The binder covers a face of β-sheet, along with neighboring helices and loops, on the toxin component of a toxin-antitoxin system from Actinomycetaceae. This surface mixes aromatic and aliphatic side chains with a pair of acidic ones. All structures and binding outcomes here are computed, not measured.

Target sequence: MRFEFTDSADKHGIPHADAEYAVMHHVDYEILHPRRPGEQSFMFVGLPHALARRYLEVGVAVDGRGRRIVFHAMEVTDLYRHLLPPTDQ

Starting binder, a nanobody: EVQLVESGGGVVQPGGSLRLSCAASGFPVSDYSVYWYRQAAGIERELIAAIIGKGLILYVDSVKGRFTISRDNSENTMYLQMNSLRAEDTGLYYCARSVPRLGSGGRISHRGGSWGQGTLVTVSS

Computed backbone of the complex, before any changes:
Amino acid sequence: MRFEFTDSADKHGIPHADAEYAVMHHVDYEILHPRRPGEQSFMFVGLPHALARRYLEVGVAVDGRGRRIVFHAMEVTDLYRHLLPPTDQ
Amino acid sequence: EVQLVESGGGVVQPGGSLRLSCAASGFPVSDYSVYWYRQAAGIERELIAAIIGKGLILYVDSVKGRFTISRDNSENTMYLQMNSLRAEDTGLYYCARSVPRLGSGGRISHRGGSWGQGTLVTVSS
Repeated sequence: MRFEFTDSADKHGIPHADAEYAVMHHVDYEILHPRRPGEQSFMFVGLPHALARRYLEVGVAVDGRGRRIVFHAMEVTDLYRHLLPPTDQ
Repeated sequence: EVQLVESGGGVVQPGGSLRLSCAASGFPVSDYSVYWYRQAAGIERELIAAIIGKGLILYVDSVKGRFTISRDNSENTMYLQMNSLRAEDTGLYYCARSVPRLGSGGRISHRGGSWGQGTLVTVSS
């Protein structure tokens, strides 16, 4: 299970391991509008590691060949704060 | 009306295999994200594997390469094939499904909302 990272995923300086951890240990996600037929896109919210206090939002696309592409990773924004557990909002 | 029933747990030696089943009723497994969690004594329930949407499959590092999550739409059942079992895999295993809800801005978000009863896996010599 490998994630590929786009240049846009690197814009906010989130290490790849942290983004992967957040996806693997997500607390919630939203399904995003697909850009292309046969593609699925998600926004996951999760912590970058077990002792972290700040959540990430991580955008993942699955293309028609099943490749898992991280296209976005940054500290969670107000747009996705509703996905956090109530105690962490 | 929604029910999830786990089965297939048991006692197995280290290095052994088990296949867990999660029989679903009240919803088609193909329409929901589905999850396996485990709970060891004294530890909170942890996600170990998921199928998100139509087929994004996720595993935590501790089970990657050893466990395989799958679902069989004709049987309305999901599975966890566990190979190369270790003592630290001992615990109560739960399946779950997401419950879609309206998110901010009109998007549908998904959070786990239905739990099975669990099936016990014991890995010991």

Numbering is sequential along each chain, with no antibody scheme. At the outset, the binder's CDR2 loop lies over target Phe42 and Phe44, CDR1 meets target Tyr29, and CDR3 runs beside the target strand from Asp28 to Ile31. Every mutation is in the binder, and each variant is built on and compared with the best design so far, the incumbent.

Tyr35Phe with Leu56Thr: a worse binder, by prediction. In the incumbent, Tyr35 of CDR1 only grazes target His26 and Tyr29, while Leu56 of CDR2 rests against target Phe42, Phe44, Val62 and Arg68. The variant cannot be placed reliably. A small, polar threonine may suit that greasy patch poorly, but the two effects cannot be separated.

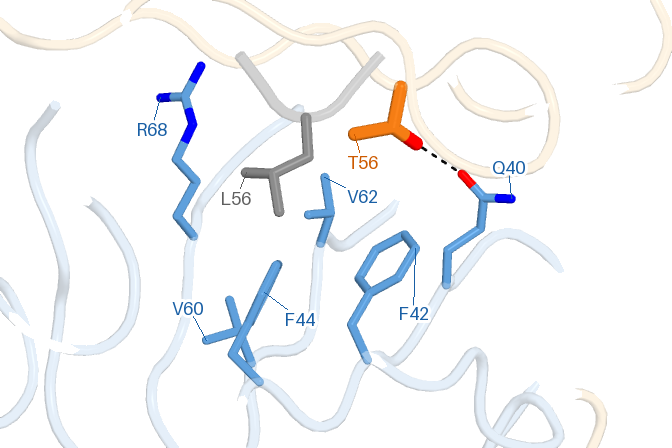
Leu56Thr near target Phe42, Phe44, Val62 and Arg68, with the old side chain gray, the new one orange and target residues blue. Throughout, dashed lines are the polar contacts of just the one model drawn; the text follows the consensus of the predictions, so the two can differ.

Next comes Gly103His, predicted to bind far more strongly than the incumbent. The CDR3 glycine hardly reaches target Glu30 and His82, whereas histidine lays its ring against His82. Binder Arg107 gains a hydrogen bond to the target Leu79 backbone, and binder Ser109 one to target Asp28, although binder Leu58 leaves target Phe44. The added ring probably helps seat the loop, and this variant becomes the incumbent.

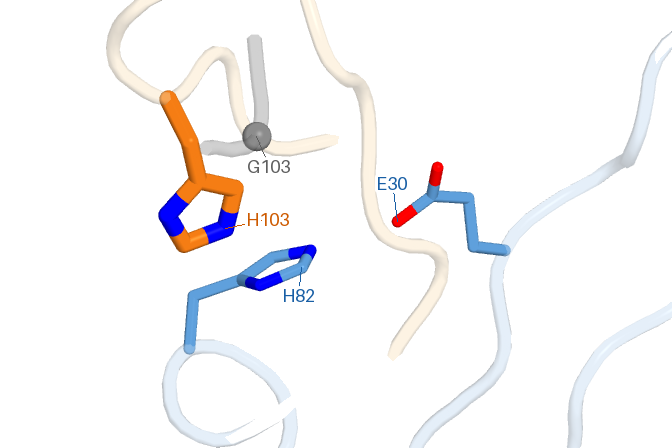
Gly103His beside target Glu30 and His82.

Ser33Trp with Lys54Leu gives a large loss of predicted affinity. Ser33 in CDR1 normally touches and hydrogen-bonds to target Tyr29, while Lys54 in CDR2 lies against target Gln40 and makes a backbone hydrogen bond to it. No dependable arrangement emerges for the variant. Tryptophan may be too bulky here, though either mutation could be responsible.

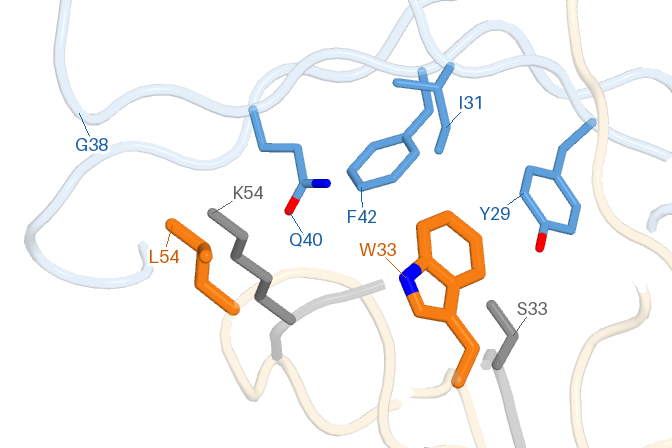
Ser33Trp and Lys54Leu with target Tyr29, Gln40 and Phe42.

With Ser33Leu and His110Leu in place, the binder is expected to hold the target far more loosely. The incumbent's His110, in CDR3, makes backbone hydrogen bonds with target Asp28 and Tyr29 and leans on Tyr29 and Ile31. Both mutations thus alter partners of target Tyr29, a plausible source of trouble, but the modelled complex is too uncertain to interpret.

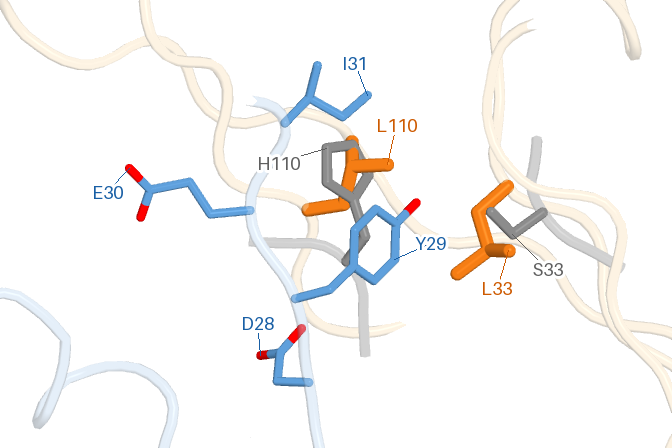
Ser33Leu and His110Leu along target Asp28 to Ile31.

For Lys54Glu, the computed verdict is strongly unfavorable. Glutamate loses the backbone hydrogen bond to target Gln40 and only brushes that residue. The binder shifts, taking its His103 off target His82 and breaking the salt bridge from its Arg107 to target Glu30. The cost seems to lie in this wider movement more than in the charge itself.

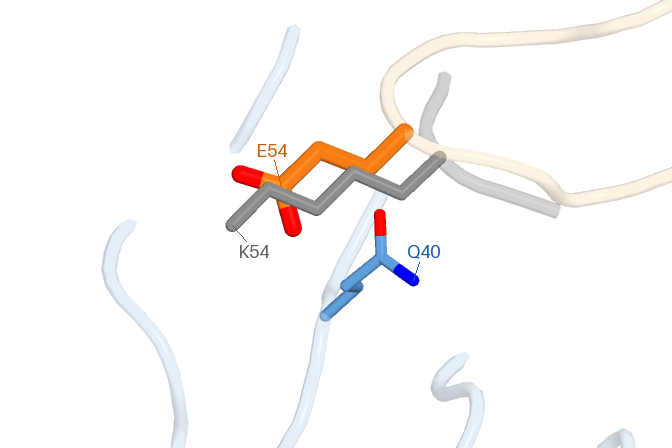
Lys54Glu next to target Gln40.

His110Asn falls far short of the incumbent in predicted binding. Asparagine keeps none of histidine's contacts with target Asp28, Tyr29 and Ile31, and the binder again shifts, losing the same His103 and Arg107 interactions. The ring's packing may be what holds the backbone in register with the target strand.

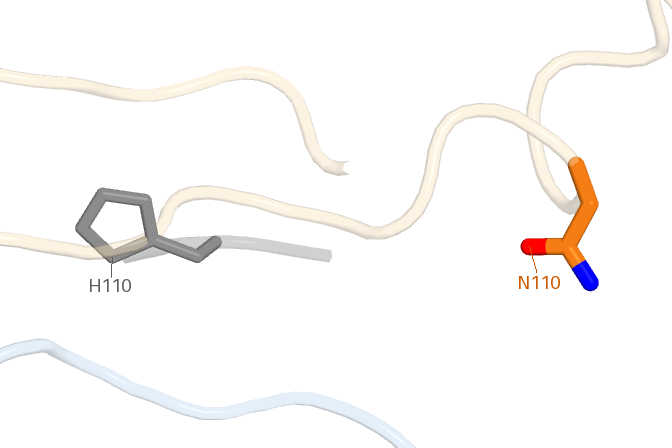
His110Asn, with the old binder superposed on the new pose.

Leu56Ile with Ser109Phe: a far worse binder in the prediction. Isoleucine moves the branch point of a side chain fitted against target Phe42 and Phe44, and phenylalanine removes the CDR3 hydroxyl that can bond to target Asp28. Either could matter, and there is no trustworthy structure to show the new contacts.

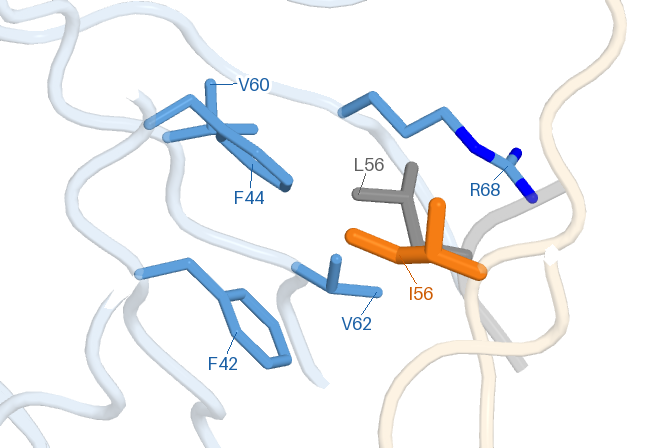
Leu56Ile among target Phe42, Phe44, Val60, Val62 and Arg68.

On evaluation, His110Lys is predicted to bind far more weakly than the incumbent. Lysine keeps the backbone hydrogen bond to target Asp28 but loses the main-chain pairing with Tyr29 and the packing against Tyr29 and Ile31. Binder Arg107 also releases the target Leu79 backbone. A flexible, charged chain appears to be a poor substitute for a flat ring.

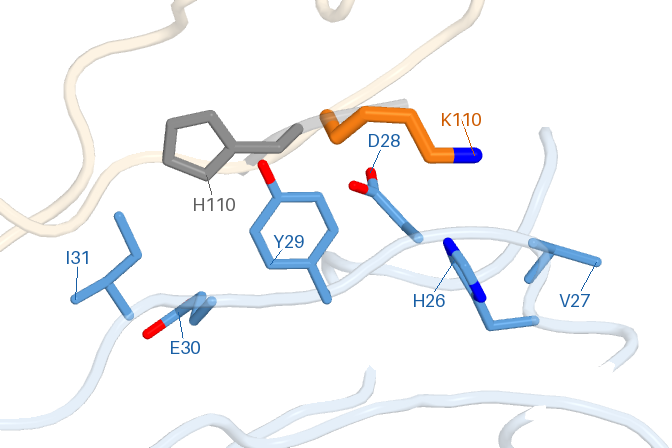
His110Lys along target His26 to Ile31.

Gly112Pro brings a large gain in predicted affinity. This CDR3 glycine has no persistent contact, and even proline only skims target His26 and Val27. Elsewhere, binder Lys64 gains a hydrogen bond to the target Met1 backbone, while binder Arg107 loses its packing against target Glu30. These small changes hardly explain the gain; proline may stiffen the loop in a useful shape. The incumbent now carries Gly103His and Gly112Pro.

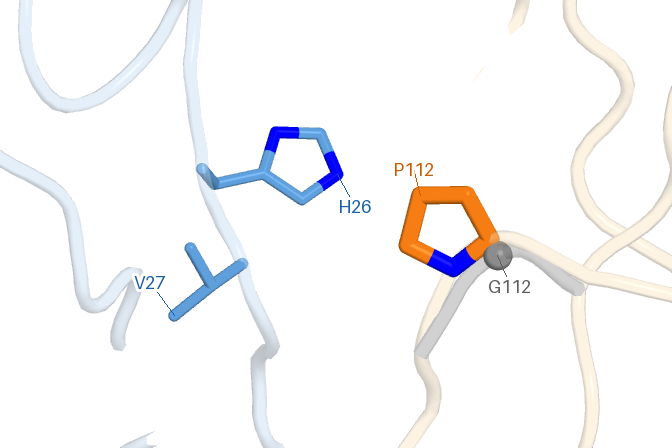
Gly112Pro near target His26 and Val27.

Once Ile52Leu is introduced, the binder is modelled to hold the target about as before. Both isomers sit against target Phe42 and Phe44 from CDR2, and leucine trades target Tyr29 for His26. It looks like an even exchange, and the incumbent keeps isoleucine.

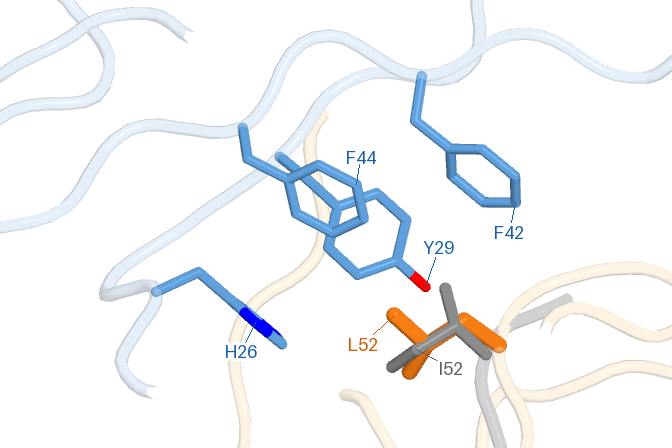
Ile52Leu with target His26, Tyr29, Phe42 and Phe44.

Looking at Lys54Glu again, now alongside Pro112, the computed verdict is neutral. The side chain no longer lies against target Gln40, but this time the backbone hydrogen bond survives. Perhaps the proline steadies the complex enough to absorb a previously costly mutation. Lysine stays.

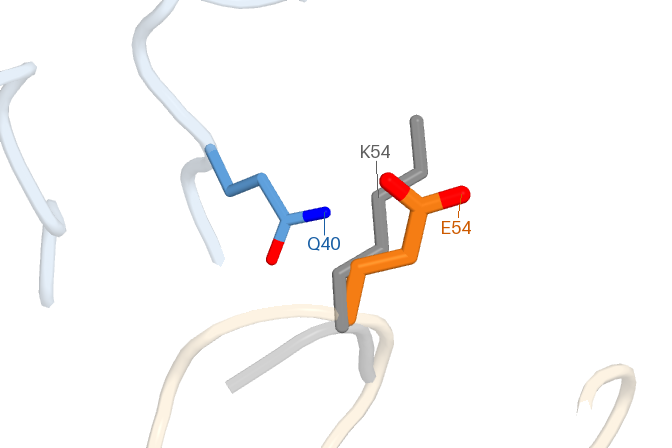
Lys54Glu and target Gln40.

Ser109Tyr with His110Tyr greatly underperforms the incumbent in modelled binding. Tyr109 gives up serine's hydrogen bond to target Asp28, instead reaching target Glu30, His82 and Leu83 and hydrogen-bonding to His82. Tyr110 preserves the contacts with target Tyr29 and Ile31 but loses the backbone bond to Asp28. The added packing apparently cannot repay the lost links to that aspartate.

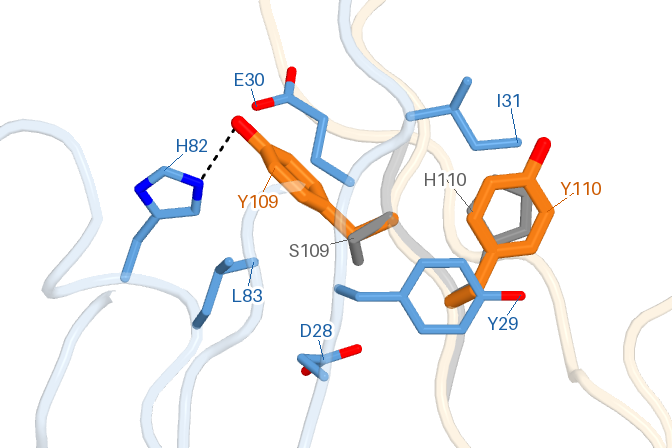
Ser109Tyr and His110Tyr with target Asp28 to Ile31, His82 and Leu83.

Leu56Met: essentially no change in predicted binding. Methionine covers target Phe42, Phe44, Val62 and Arg68 just as leucine does, suggesting that a hydrophobic chain of similar size is sufficient. The incumbent retains leucine.

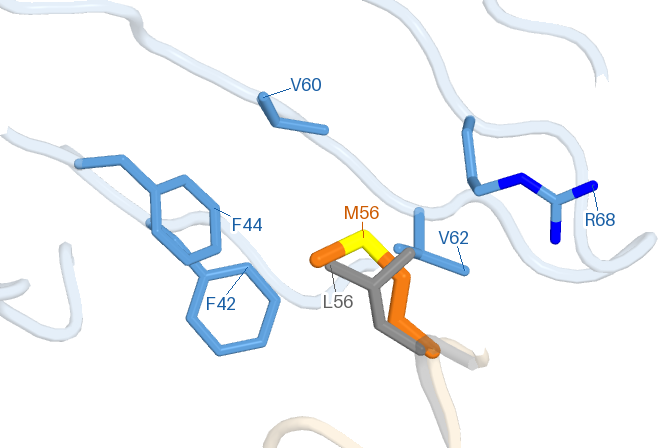
Leu56Met among target Phe42, Phe44, Val60, Val62 and Arg68.

Ile52Tyr, evaluated next, is expected to bind more weakly than the incumbent. Tyrosine keeps target Tyr29, Phe42 and Phe44 and adds packing and a hydrogen bond to target His26. However, binder Tyr35 leaves His26 to bond with target Tyr29, and binder Leu58 swaps target Val23 for Phe3. The larger ring seems to gain its contacts at its neighbors' expense.

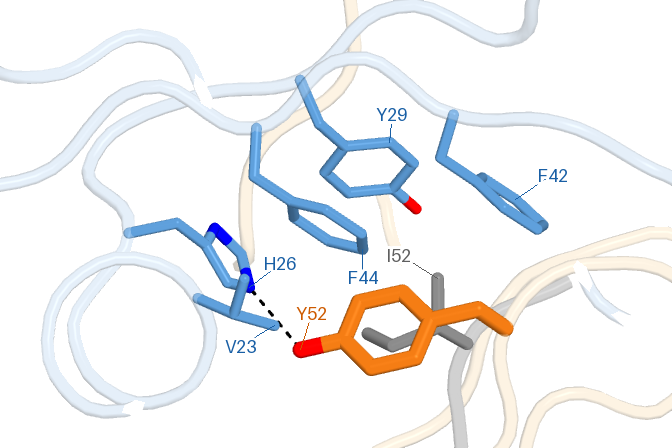
Ile52Tyr with target Val23, His26, Tyr29, Phe42 and Phe44.

Leu58Met comes out about level in predicted affinity. At this CDR2 position, methionine stays against target Val23 and Met24 and drops leucine's contact with target Met1, apparently at little cost. It is not carried forward.

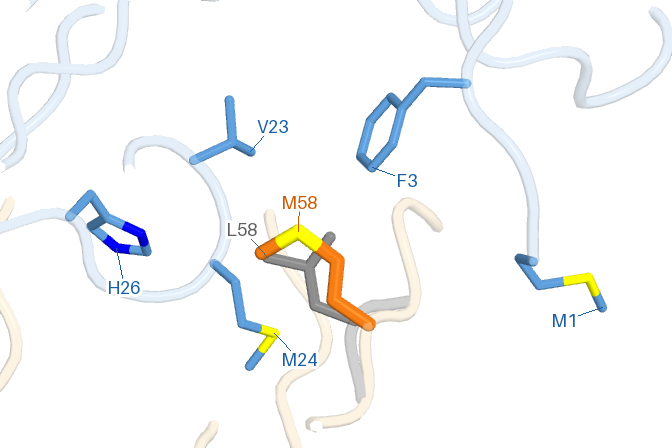
Leu58Met near target Met1, Val23 and Met24.

With Lys54Arg, the binder is predicted to bind much as before. Arginine loses the packing against target Gln40 but keeps the backbone hydrogen bond, as glutamate does on this incumbent. That bond probably matters more than the side chain, and the incumbent is unchanged.

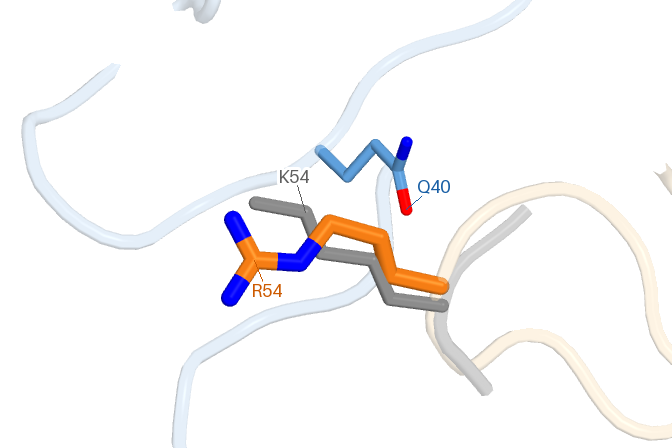
Lys54Arg beside target Gln40.

For Ser109Tyr alone, the computed verdict is unfavorable. The ring spreads over target Glu30, Tyr80, His82 and Leu83, but the hydrogen bond to target Asp28 is gone, and binder Arg107 now touches target Leu79 instead of bonding to its backbone. Serine's small polar group seems the better fit. The loss is milder than with both tyrosines, implying that His110Tyr adds its own penalty.

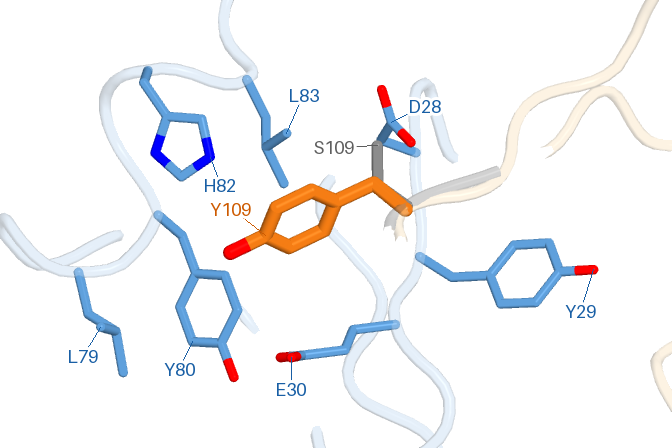
Ser109Tyr with target Asp28, Glu30, Tyr80, His82 and Leu83.

Gly55Arg with Tyr59Leu outperforms the incumbent in predicted binding. Both lie in CDR2. Where glycine merely grazes target Gln40, arginine rests on target Val62 and hydrogen-bonds to the backbone at Gly38 and Asp63, a natural role for its long chain and multiple donors. Leu59 settles against target Met1, whereas tyrosine only brushes Met1 and Met24, and binder Asp61 gains a hydrogen bond to the Met1 backbone. Neither mutation can be credited alone, and both are kept.

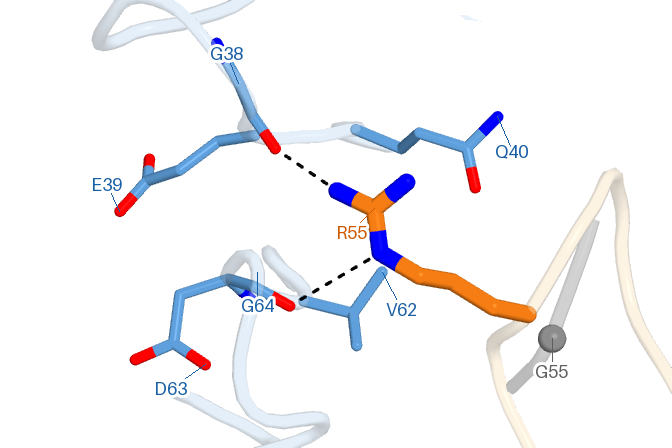
Gly55Arg with target Gly38, Gln40, Val62 and Asp63.

The best design overall carries Gly55Arg, Tyr59Leu, Gly103His and Gly112Pro, and is predicted to bind far better than the start.

Final sequence: EVQLVESGGGVVQPGGSLRLSCAASGFPVSDYSVYWYRQAAGIERELIAAIIGKRLILLVDSVKGRFTISRDNSENTMYLQMNSLRAEDTGLYYCARSVPRLHSGGRISHRPGSWGQGTLVTVSS

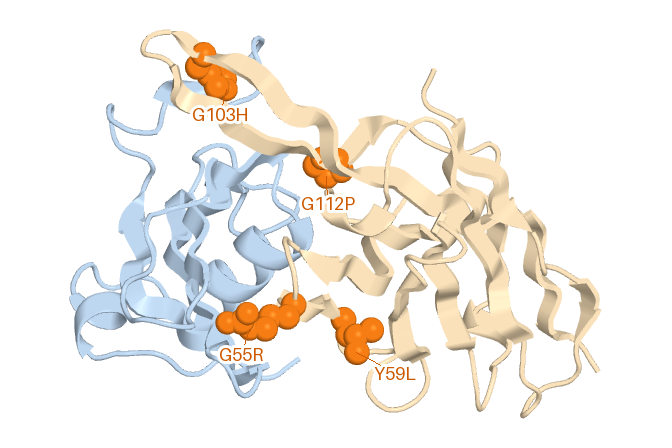
The whole final complex, with the target pale blue, the binder pale orange and side chains that differ from the start as orange spheres.

Against this target, the predictions favor medium-sized hydrophobic side chains in CDR2: isoleucine or leucine at 52 and leucine or methionine at 56 over target Phe42 and Phe44, and leucine or methionine at 58 against target Val23 and Met24. They also favor binder Arg55 and Leu59 as a pair, and an intact backbone bond from position 54 to target Gln40. In CDR3, they prefer Ser109 and His110 along the target's Asp28 to Ile31 strand, His103 against target His82, and proline at 112.

The predictions argue against tyrosine at binder position 52, aromatic bulk at 109, every tested replacement of His110, and glutamate at 54 without Pro112. Larger residues at 33 and β-branched ones at 56 are also suspect, though seen only in double mutants. On this surface, extra contact tends to be favored when the existing hydrogen bonds survive it.